Minibinder design against a Clostridium glyoxalase

The target was a glyoxalase from an unclassified Clostridium, or possibly one domain of it.

Target sequence: MKLRNVLIVVKDIEQSKKYYHDLFGLEMLLDNGENMILSEGLVLQEEECWKDFLQGDVLPRNNHSELYFEEAEIERFVDKLERLYPETEYVNPLTTHSWGQKVIRFYDLDGNLIEVGTPA

Starting binder sequence: SKMRMMRKLMRKFQKMTAFLAEQTEEGRAEAKKVADEIASNLKGKDRKKFRNFFNNIYEAAGKATPKELDILLGGAQLIFSIMLTIAFQ

Folding the sequences together gives this model.
């Protein structure tokens, strides 16, 4: 068994492409207009198309999942995040766990939950 | 039935991506033939959407590294399933 993709729902694919490239260096592999495949298997899915597909609502900030990214230079990352995306909504500020790992948790442009943490 | 047709088209799409995965002139030519078969079972805007989708896959697959190709073709399978679901209600 292999995890092939993680699909996240976004309002504006081009803005989210830029967001994930700026913060995490993800590259576009396929642009299909209403959806886009990024490196590492992240799929950006346009929200209105997704509502039609599911025949249901999209619930931002529902906290049912999180994308986790690993970053050794986390303070530099936070500086970049605040410089490029100053309106970011944080769930947890940069915090050091008792075992030494640093983490920060926030929402992307569309309310998808992200955590960034230092390597063990 | 709709479900039977959708299954048929999904299998054809898997065949098409398998040909693209070879990254050979022959595989790319075979993929085009299978794509034409898929398109012939779609109508109007759905056919046009699929042709654009295939063209994008075709170009990306031609310049992808082996790792990129695996990711691309995996995501393409998901995207096609979404496309078919919308097309067949």

Every structure and outcome here is a computed prediction, with no measurement of binding behind it.

1. G74N, in the binder's fourth helix, ranked about the same as the starting design. The glycine had only grazed target R4 and N5, whereas the asparagine packed against R4. Meanwhile, binder D70 lost its salt bridge to target K2 and its backbone hydrogen bond to R4, so gain and loss may have cancelled. The starting sequence remained the working design.

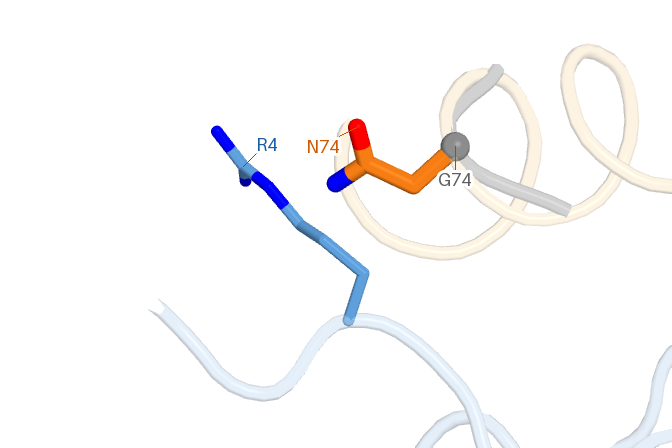
G74N beside target R4, with the old side chain in gray, the new one in orange and the target in blue. Dashes in these pictures mark polar contacts in a single prediction; the text goes by what most predictions agree on, which may be fewer bonds.

2. G74H also left the ranking essentially unchanged. Histidine both packed against target R4 and hydrogen-bonded to it, but binder D70 gave up the same two interactions. There was evidently room for a larger polar side chain here, though it brought no net benefit, and the glycine stayed.

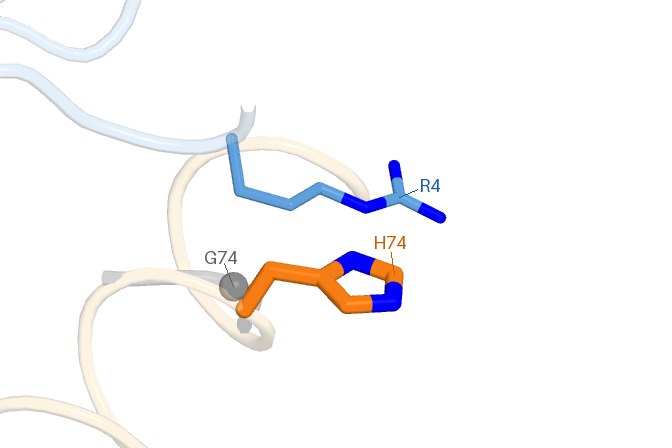
G74H shown with target R4.

3. F53L, in the binder's third helix, ranked better. Phenylalanine had rested on target L30 and N32, while leucine kept only N32. Farther away, the binder's last residue, Q89, came to pack against target Q55. Perhaps the smaller side chain let the helices settle more comfortably, although the local contacts alone did not explain the gain. This variant became the working design.

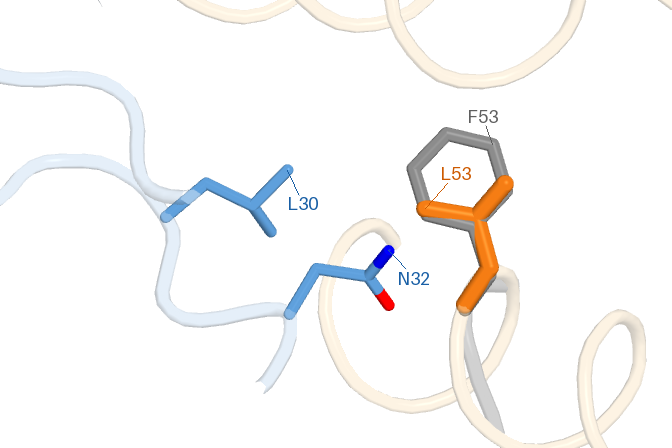
F53L shown with target L30 and N32.

4. With I82N, in the fourth helix, the ranking was far worse. Isoleucine had packed against W50 and F53, two aromatic residues on a target helix, and asparagine reached only F53. Binder I79 picked up target N32, but binder L78 left target N5, and Q89 lost its hold on target Q55. A polar amide probably made a poor substitute for hydrocarbon against these rings. I82 was retained.

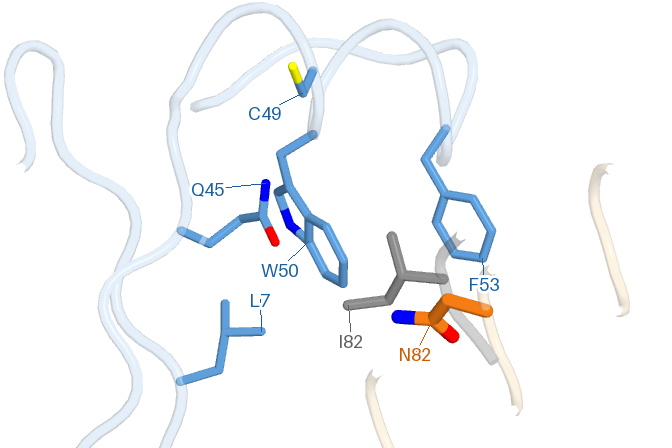
I82N among target L7, Q45, C49, W50 and F53.

5. D70I ranked worse than the working design. The aspartate, on the fourth helix, had formed salt bridges with target K2 and R4, along with a backbone hydrogen bond to R4. Isoleucine merely brushed R4. The likely cost was placing an uncharged, greasy group beside two positive side chains, and the substitution was dropped.

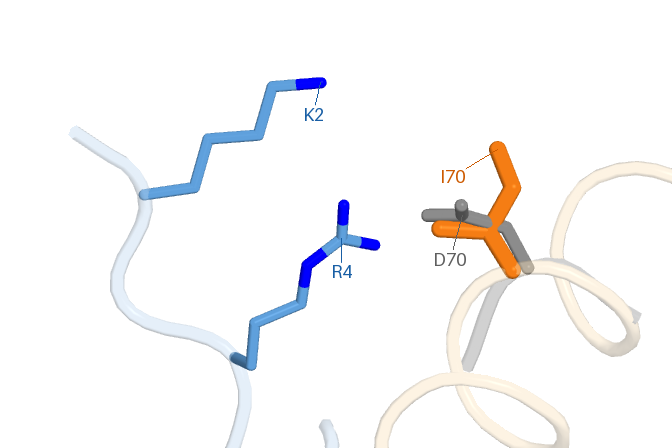
D70I shown with target K2 and R4.

6. The pair I57F/G74N ranked better. On the third helix, F57 packed against target L30, as isoleucine had. N74 went well beyond the glycine's glancing contact, packing on and hydrogen-bonding to target R4 while its backbone bonded to N5. Binder N56 also gained target L30, and binder K67 and I71 engaged target E40 through a salt bridge and packing, respectively. G74N alone had been neutral on an earlier background, and I57F was never tried alone, so the credit could not be divided. Both were carried forward.

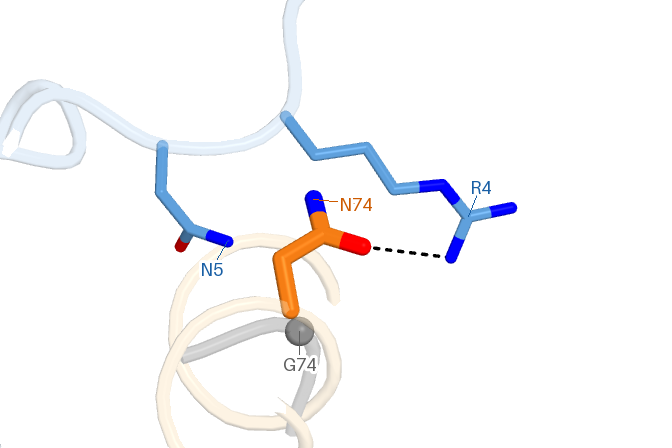
G74N shown with target R4 and N5.

7. L53T/Q89S came out far worse. Threonine kept the leucine's packing against target N32 and added a hydrogen bond. At the binder's tail, however, Q89 had hydrogen-bonded to the target's D52 backbone and to Q55, on which it also packed, and serine made no lasting contact. Binder F57 gained target I37, while G75 and L78 both lost target N5. The shorter tail residue or the more polar position 53 could have been responsible, and neither was kept.

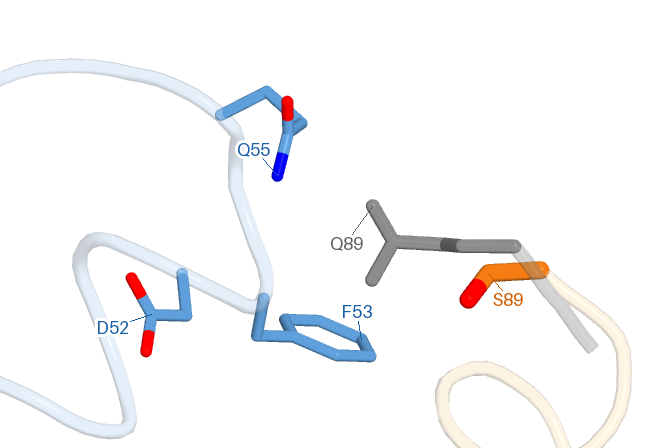
Q89S shown with target D52, F53 and Q55.

8. L73Y ranked better and joined the working design. Neither leucine nor tyrosine at this position on the fourth helix made steady contact with the target, so the interface offered no explanation. An effect on the binder's own fold was possible, but remained a guess.

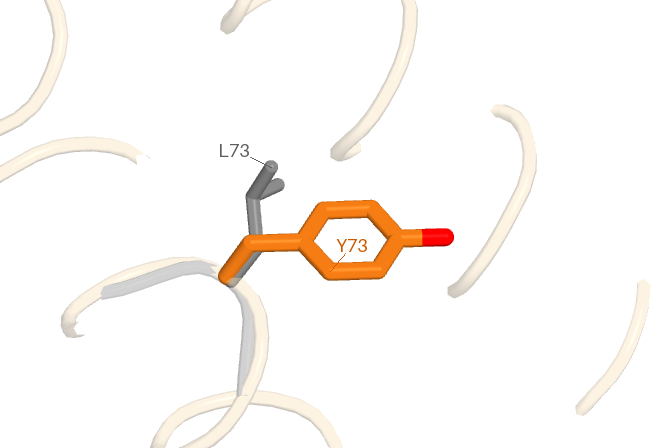
L73Y, with no target residue near enough to be drawn.

9. A worse ranking followed K49I. From the binder's third helix, the lysine had formed a salt bridge with E34 in a target loop, whereas isoleucine found no steady partner. With no other contact changing, the lost charge pair was the simplest explanation. K49 stayed.

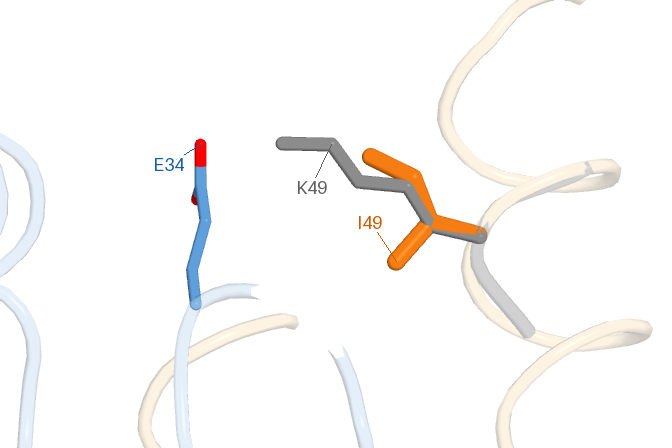
K49I shown with target E34.

10. I82M ranked far worse. Methionine still packed against target W50 and F53, as isoleucine had, and binder I79 gained target N32. Yet binder L53 and N56 lost their interactions with N32, and L78 came away from target L7. Taken with I82N, this suggested that being hydrophobic was not enough, and that the compact, branched shape of isoleucine helped seat the helix. The working design kept it.

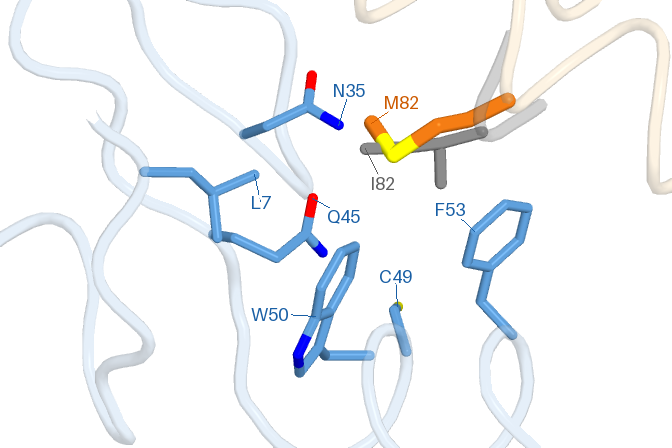
I82M among target L7, N35, Q45, C49, W50 and F53.

11. N74D made no appreciable difference to the ranking. Aspartate preserved the packing on target R4 and the backbone hydrogen bond to N5, and replaced the hydrogen bond to R4 with a salt bridge. The two side chains are nearly the same shape, and the added charge apparently offered no net advantage. Asparagine remained.

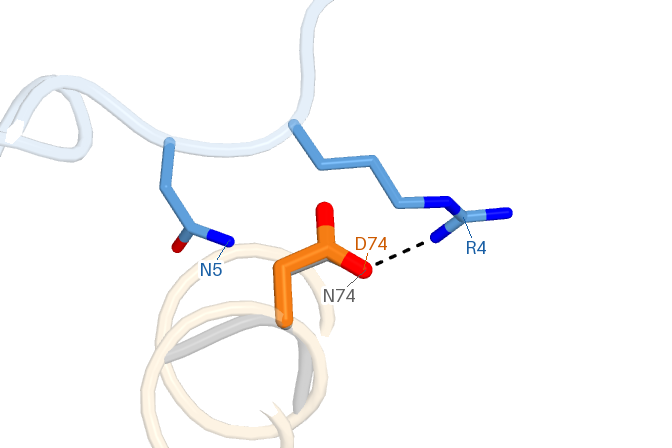
N74D shown with target R4 and N5.

12. The variant N74Q/A76S ranked far worse. Glutamine, one carbon longer than asparagine, still packed on target R4 but lost the hydrogen bonds to R4 and N5. Serine at 76, also on the fourth helix, only skimmed target I37, much as alanine had. Binder D70 regained a salt bridge with R4, which did not rescue the design. Either the lost bonds or a hydroxyl near a hydrophobic surface might have hurt, and both substitutions were discarded.

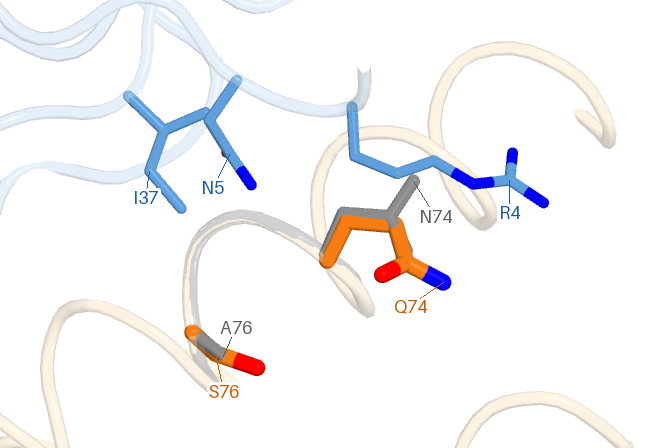
N74Q/A76S shown with target R4, N5 and I37.

13. I71R/A76L likewise ranked far worse. On the fourth helix, I71 had packed against target L29, S39 and E40. Arginine kept L29 and E40 and exchanged S39 for G41, without forming a salt bridge to the glutamate. Leucine at 76 reached target L30, where alanine had only grazed I37, and binder N56 lost its hydrogen bond to target N32. Crowding at 76 and a poorly accommodated charge at 71 were both plausible, and the pair was set aside.

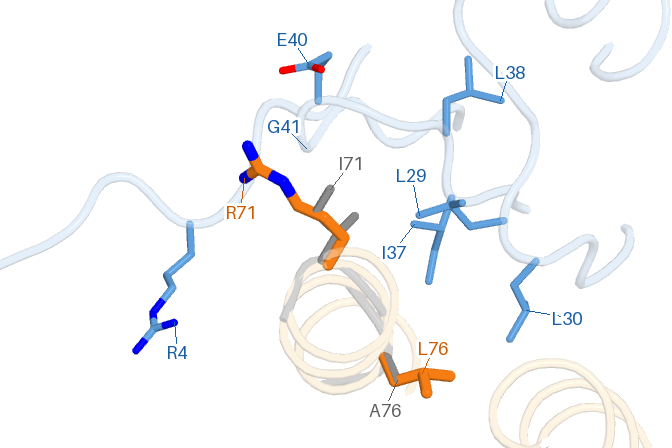
I71R/A76L among target R4, L29, L30, I37, L38, E40 and G41.

14. G75A, a single added methyl group on the fourth helix, ranked worse. The glycine backbone had hydrogen-bonded to target N5, while alanine packed against I37 instead. Binder N74 also lost its hydrogen bond to target R4, and L78 its packing on N5. Alanine normally suits a helix, but here glycine probably allowed a closer approach to the target, and it was retained.

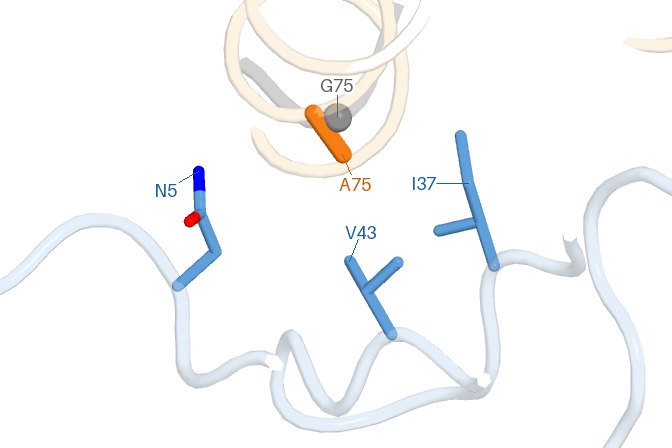
G75A shown with target N5, I37 and V43.

15. N56L ranked level with the working design. The asparagine, on the third helix, had packed on target L30 and hydrogen-bonded to N32 and the backbone of D31. Leucine packed on L30 and N32 without those bonds, and binder L53 lost its contact with N32. Nonpolar packing seemed to compensate for the polar interactions, but with no gain, N56 stayed.

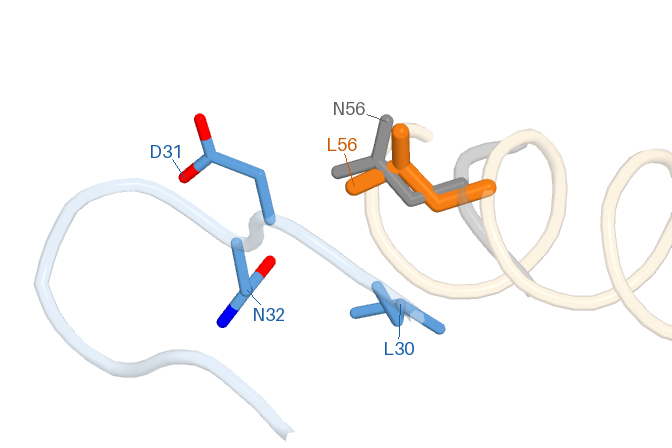
N56L shown with target L30, D31 and N32.

16. For L72M, the ranking was far worse. Leucine on the fourth helix had spanned L29 and L30 of a target strand, and methionine held only L29. Binder N56 lost its packing on target L30 and its bond to N32, while N74 lost its backbone bond to target N5. Binder D70 did gain a salt bridge with target R4. As at position 82, a flexible chain seemed unable to stand in for a branched one, and L72 was kept.

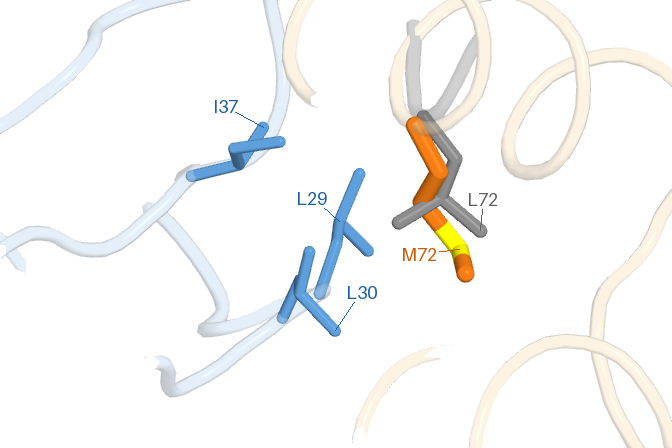
L72M shown with target L29, L30 and I37.

17. I79Y ranked worse. From the fourth helix, isoleucine had packed on the target strand residues N35 and I37. Tyrosine left I37, packed on N32, E34 and N35, and hydrogen-bonded to E34. Binder I71 and I86 gained target G41 and D52, respectively, but binder L53 lost target N32 and F57 lost target L30. The large ring may have displaced the third helix, outweighing its new contacts. I79 remained.

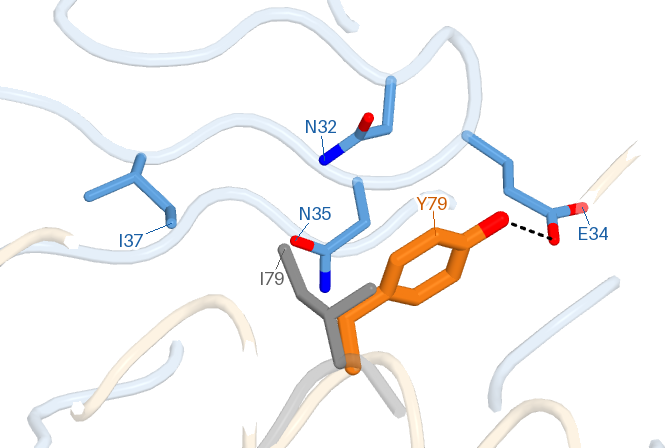
I79Y shown with target N32, E34, N35 and I37.

18. The conservative substitution E68D also ranked worse. Both acidic residues, on the fourth helix, packed against target L29, so the contacts did not account for the difference. Aspartate is shorter and generally less favorable in a helix, either of which might have mattered. Glutamate stayed.

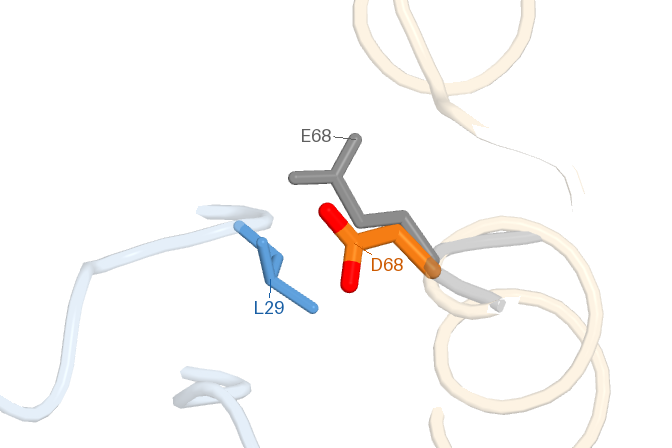
E68D shown with target L29.

19. L53I/A76Y ranked far worse. Previously, binder L53 had packed on target N32, and A76 had lightly touched target I37. The variant could not be placed on the target with confidence, so no new contacts could be read from it. A tyrosine may have been too bulky for position 76, but the isoleucine could also have contributed. Neither was adopted.

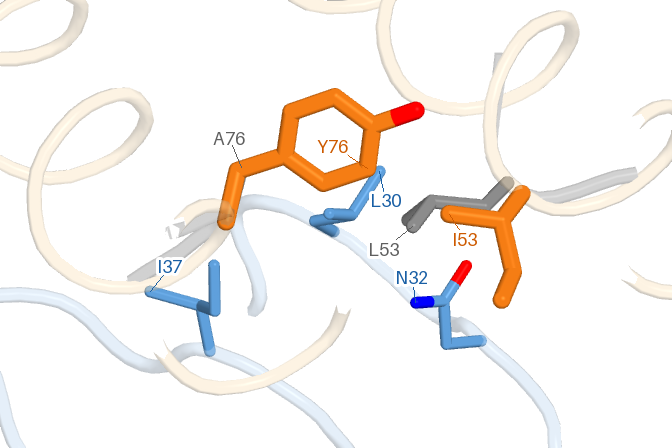
L53I/A76Y shown with target L30, N32 and I37.

The best design overall was variant 8, carrying F53L/I57F/L73Y/G74N. It ranked far better than the starting design, and its interface was predicted with confidence.

Final binder sequence: SKMRMMRKLMRKFQKMTAFLAEQTEEGRAEAKKVADEIASNLKGKDRKKFRNLFNNFYEAAGKATPKELDILYNGAQLIFSIMLTIAFQ

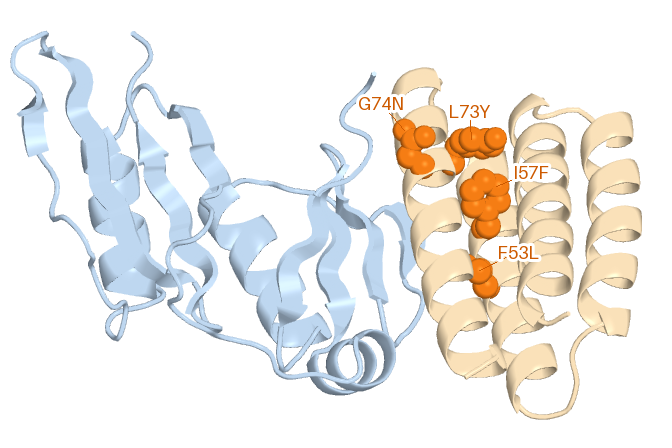
The final complex, with the target in pale blue, the binder in pale orange and the side chains that differ from the start as orange spheres.

What the predictions favored against this target was a closely fitted fourth helix with branched hydrophobic side chains. Binder L72 covered target L29 and L30, I79 sat on N35 and I37, and I82 met the aromatic pair W50 and F53. Binder I71, L78, T85 and I86 extended that surface, and the longer acid, glutamate, was preferred at 68. On the third helix, leucine was favored over phenylalanine at 53, and F57 lay against target L30. Tyrosine was favored at 73 despite making no steady contact.

Around this core, the predictions favored complementary polar groups: binder K49 opposite target E34, aspartate at 70 near the target's basic N-terminus, and asparagine or aspartate at 74 beside target R4. Binder K67 and Q89 reached target E40 and Q55, while position 56 accepted either asparagine or leucine.

The changes to avoid were methionine at 72 or 82, a polar amide at 82, a bulky ring at 79, isoleucine in place of the charges at 49 or 70, and even a methyl group at G75. Keeping alanine at 76 looked prudent, since every variant that replaced it ranked far worse, although each also carried a second substitution.